Side-chain replacements in a minibinder against a Tsukamurella MaoC/PaaZ protein

The target is a MaoC/PaaZ C-terminal domain-containing protein from Tsukamurella, possibly just one domain of it: MTASVTVTQPMIDAFAEITGDRQWIHTDPARAARTAAGGTVAHGMLVAALIPPLVAEAIDDFDEVRAFESAHAESATTEVINLGLERLAFAHPVPPGGVLTADARPRRVADRGAELDVDADVTVWLAGERRRIAAAGVLRLRYRTVTA

The starting binder has 94 residues: DEDLRRWMERAMRVALQAARHFGIDDEEEIRAIFSEYYEAMEALAEKHGGDKDSPEFQAEFAAIMKRLDEKLDAFFSRYVDDDFEFSFYPYFPQ

The site spans target strands carrying R87, A89, D121, W125 and I133, along with loops around H92 and R130. The binder meets it mainly through helix 1 and a C-terminal loop. All structures and outcomes here are computed, and none is measured. Each mutant is compared with its parent, the best design so far.

Binder R20 forms a salt bridge with target D121 and a backbone hydrogen bond with R105, while binder F22 packs on target W125. What follows from R to Q at position 20 together with F to H at position 22? Predicted affinity is lower, and the mutant cannot be placed reliably. Losing either the charge or the hydrophobic ring could be responsible.

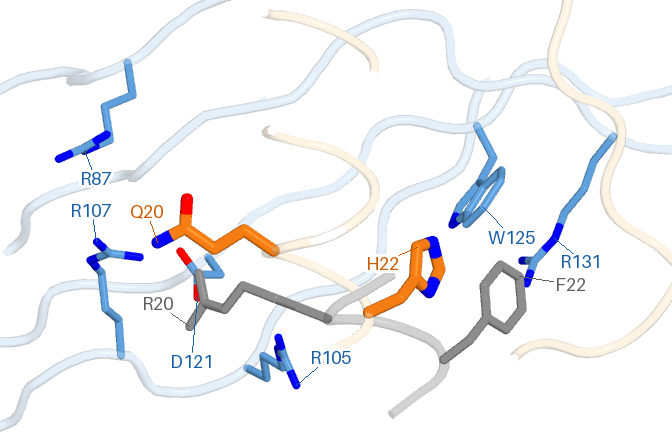
R to Q at position 20 and F to H at position 22 near target R105, D121 and W125, with old side chains gray, new ones orange and target residues blue. These views use one predicted model apiece and draw its polar contacts as dashes; the text goes by what most predictions agree on, which may be fewer bonds.

Binder Y89 rests against target A37 and P93. How does Y to V at position 89 fare? It is predicted to be damaging. No dependable binding geometry emerges, perhaps because valine is too short to cover the surface that the ring does.

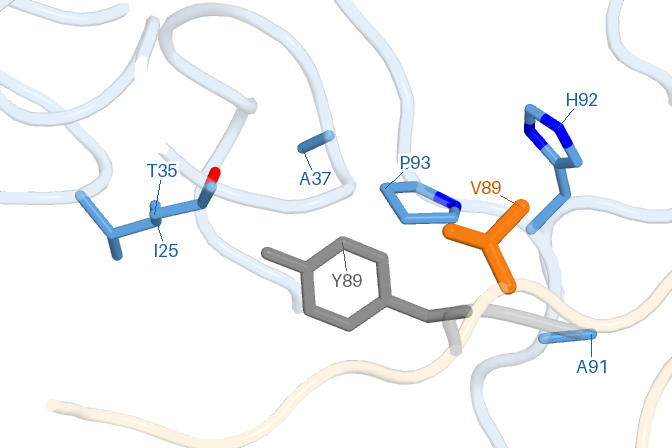
Y to V at position 89, with target A37 and P93.

Binder H21 packs on target D103 and W125 and has a backbone hydrogen bond with R105. What does H to R at position 21 do? It is predicted to be tolerated, scoring about level with the parent, which stays. Arginine gains a salt bridge with D103 but gives up the W125 and R105 contacts, so gain and loss may cancel.

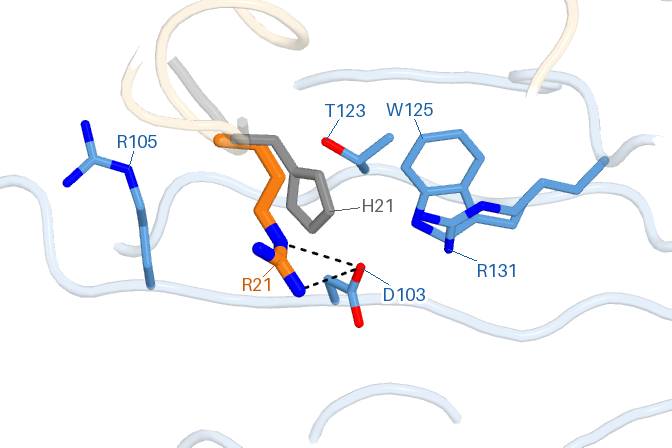
H to R at position 21, with target D103, R105 and W125.

Binder R13 only grazes target R87, L88 and A89. What happens with R to F at position 13? The mutant is superior by the score and becomes the parent. The ring packs on target R87, A89, A136 and G137, although binder R20 loses its salt bridge and V14 and F86 lose some packing. This largely nonpolar patch probably suits a ring better than a positive charge beside R87.

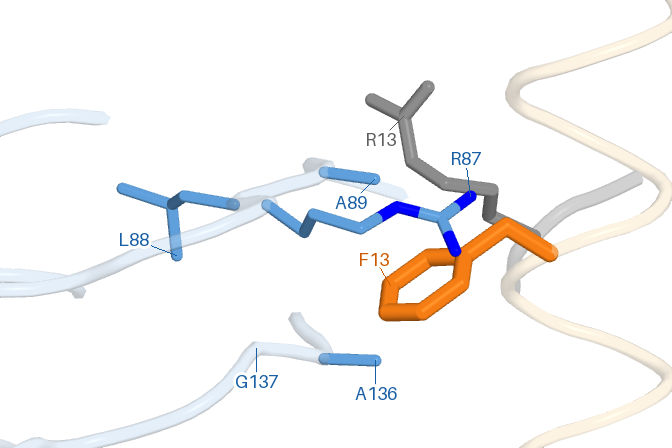
R to F at position 13, with target R87, A89, A136 and G137.

Binder Q17 lies against target D121 and A136 and hydrogen-bonds to the backbone of V122 and G137. What is the effect of Q to Y at position 17? Predicted affinity is far lower, with no credible pose. Tyrosine may be too long to fit here while preserving bonds to the target backbone.

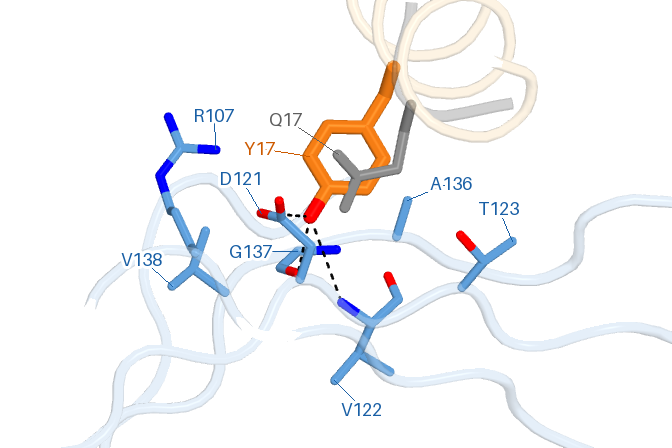
Q to Y at position 17, with target D121, V122, A136 and G137.

Binder F22 and F84 both contact target W125, and F84 also packs on R131 and I133. Where does F to V at position 22 with F to Q at position 84 lead? The pair is expected to reduce affinity sharply, and the binder's placement becomes uncertain. Removing both rings plausibly strips the hydrophobic cover from W125, though their shares cannot be separated.

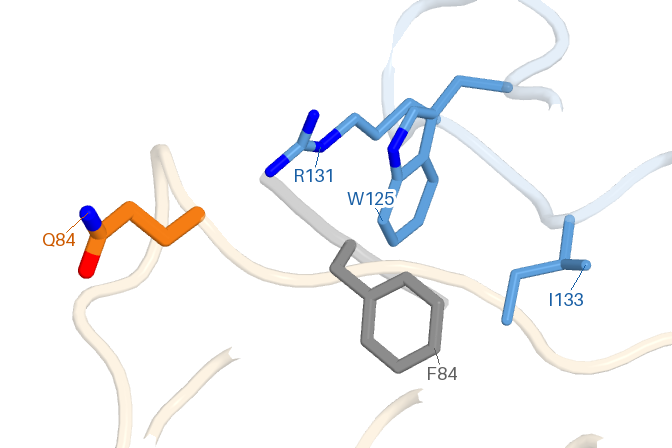
F to Q at position 84, laid onto the parent's pose, with target W125, R131 and I133.

Binder F13 covers the patch at target A89, and F84 the one at W125. What about F to K at position 13 and F to K at position 84? This mutant is far inferior by the score and yields no trustworthy complex. Each lysine brings a positive charge to nonpolar surface bordered by target arginines, so either could be costly.

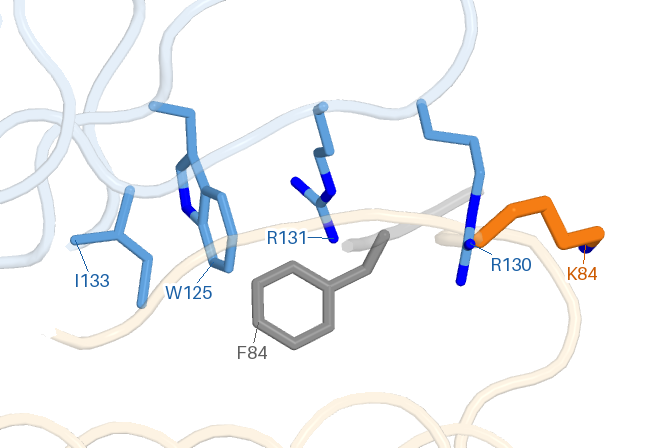
F to K at position 84, laid onto the parent's pose, with target W125, R130, R131 and I133.

Binder D73, in helix 3, forms a salt bridge with target R130, while F84 sits against W125 and I133. How does D to V at position 73 fare alongside F to Y at position 84? The combination is predicted to be severely damaging, leaving the pose unresolved. The cause could be the lost acid, a hydroxyl pushed into hydrophobic packing, or both.

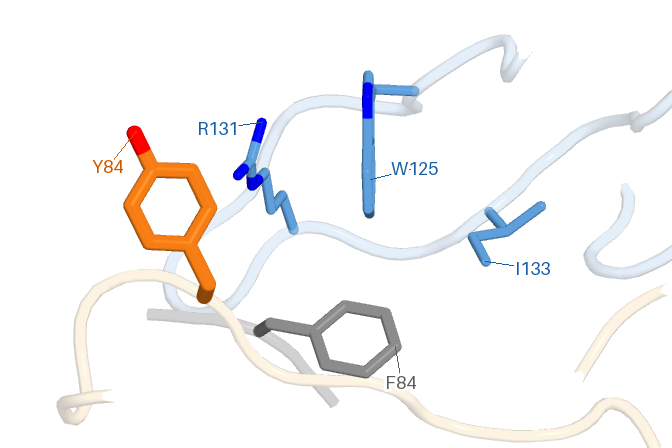
F to Y at position 84, laid onto the parent's pose, with target W125, R131 and I133.

Binder D82 has no stable target contact, whereas E85 forms salt bridges with target R130 and R132 and pairs backbone to backbone with R131. What comes of D to F at position 82 with E to D at position 85? Predicted affinity is lower. Yet F82 packs on R130, and D85 keeps the salt bridges and backbone pairing, so the contacts do not explain the decline.

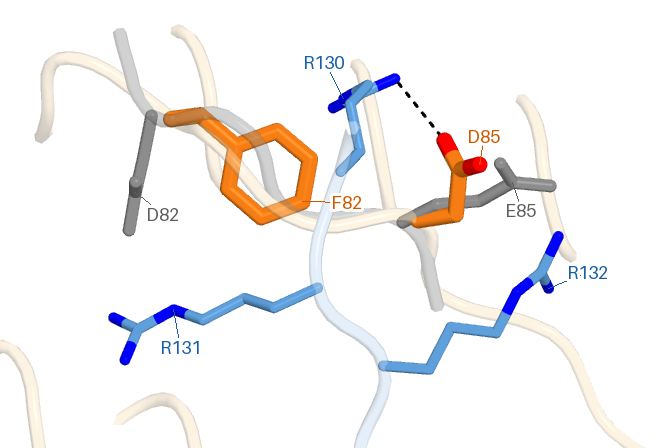
D to F at position 82 and E to D at position 85, with target R130, R131 and R132.

Binder R10 just brushes target A89, while E85 engages R130 and R132. What do R to Y at position 10 and E to A at position 85 do together? They are expected to reduce affinity. The model finds no convincing arrangement. Alanine cannot form salt bridges, a plausible cost, but the tyrosine may also contribute.

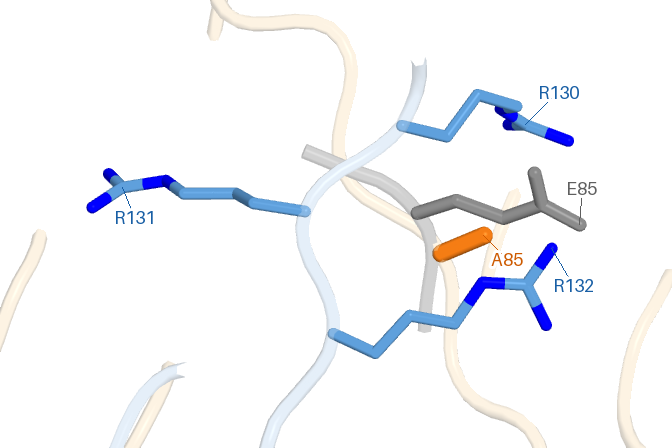
E to A at position 85, with target R130, R131 and R132.

Binder F22 and F84 share target W125 as a packing partner. How does F to Y at position 22 with F to W at position 84 compare? It is inferior by the score. W84 retains the old contacts and binder D83 gains a salt bridge with target R130, but Y22 only skims W125 and R131. That looser packing may matter, although neither replacement is isolated.

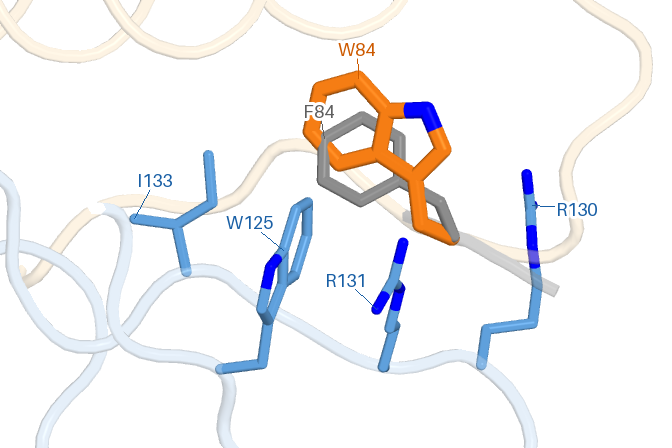
F to W at position 84, with target W125, R130, R131 and I133.

In the current parent, binder R20 has a backbone hydrogen bond with target R105 and lies near the like charge of R107. What does R to Q at position 20 do alone? It is predicted to be damaging, and no reliable pose results. The parent already lacks the D121 salt bridge, so its contacts leave this unexplained. The replacement could nonetheless account for the earlier decline when it was paired with H22.

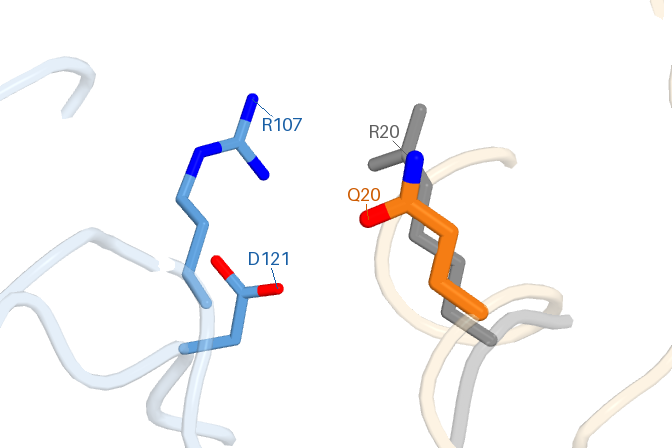
R to Q at position 20, with target R107 and D121.

Binder E9 makes no lasting target contact, and binder S87 lies against target R132. What results from E to D at position 9 with S to V at position 87? Predicted affinity is much higher, and this mutant becomes the parent. Binder V87 packs on target H92 as well as R132, while D9 scarcely reaches target R87. Added nonpolar packing is a plausible reason, but the credit belongs to the pair.

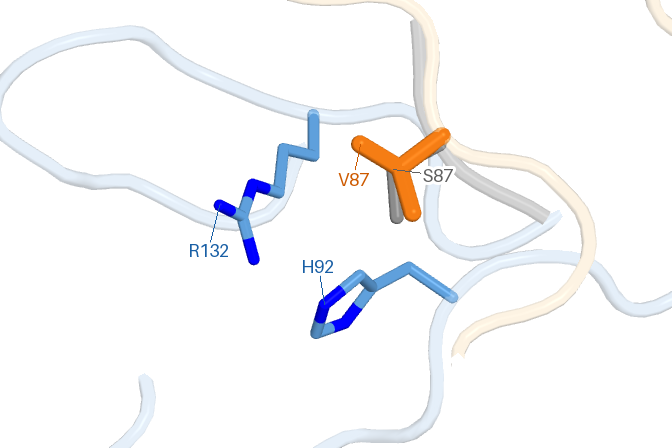
S to V at position 87, with target H92 and R132.

Binder H21 still packs on target D103 and W125. How does H to R at position 21 fare in this parent? Here it is expected to reduce affinity. Arginine again trades W125 packing for a salt bridge with D103, and now sits near the positive charges of target R105 and R131. That repulsion may explain why a previously neutral exchange becomes unfavorable.

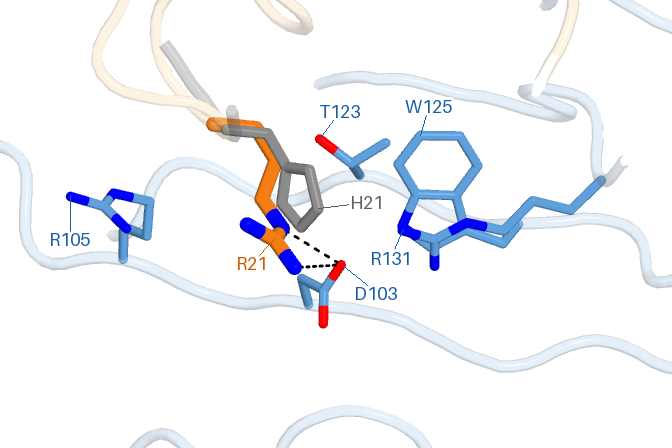
H to R at position 21, with target D103, R105, W125 and R131.

Binder Q17 still hydrogen-bonds to the backbone of target V122 and G137. What is the effect of Q to H at position 17? It is predicted to be advantageous and is carried forward. Histidine keeps the V122 bond, adds one to T123, and packs on D121, A136 and G137, while binder F13 and F84 shed a little packing. A compact polar ring seems to fit where the longer tyrosine may not.

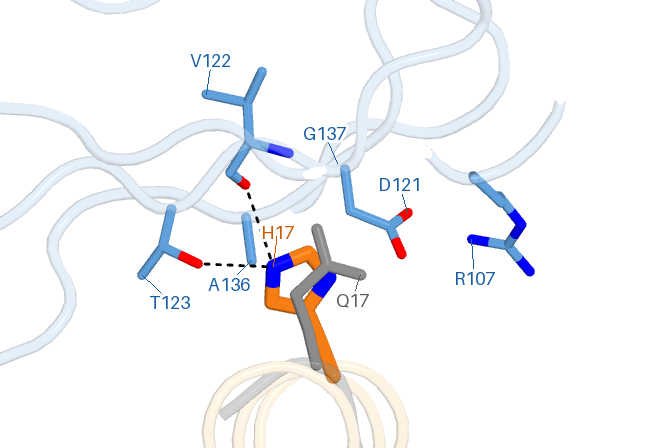
Q to H at position 17, with target D121, V122, T123, A136 and G137.

The best design overall carries D9, F13, H17 and V87. It is far superior to the start by the score, and its predicted interface is confident: DEDLRRWMDRAMFVALHAARHFGIDDEEEIRAIFSEYYEAMEALAEKHGGDKDSPEFQAEFAAIMKRLDEKLDAFFSRYVDDDFEFVFYPYFPQ

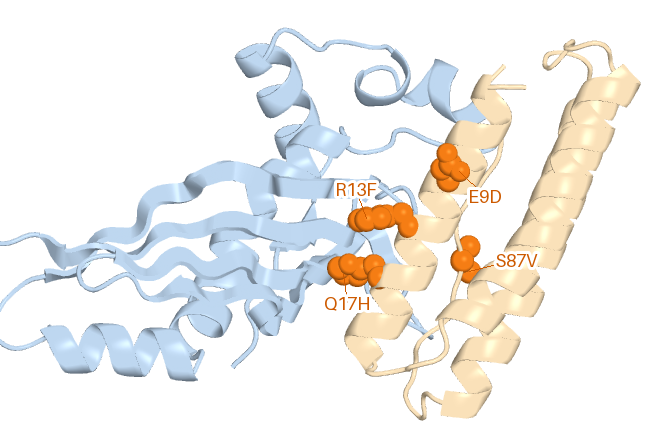
The whole final complex, with the target pale blue, the binder pale orange and side chains that differ from the start as orange spheres.

On binder helix 1, the predictions favor a hydrophobic ring at position 13 over target R87 and A89, and histidine at position 17 to bond with target V122 and T123. They also favor keeping binder R20, for unclear reasons, and H21 against target W125. In the binder's C-terminal loop, they prefer tyrosine to valine at position 89, beside target P93.

Support from paired replacements is less direct. It points to phenylalanine at binder positions 22 and 84 around target W125, to binder D73 and E85 facing target R130 and R132, and to binder V87 against target H92, accompanied by D9. The predictions argue against tyrosine at position 17 and, more tentatively, against replacing the phenylalanines, even with other aromatics, or adding positive charge beside this target's many arginines.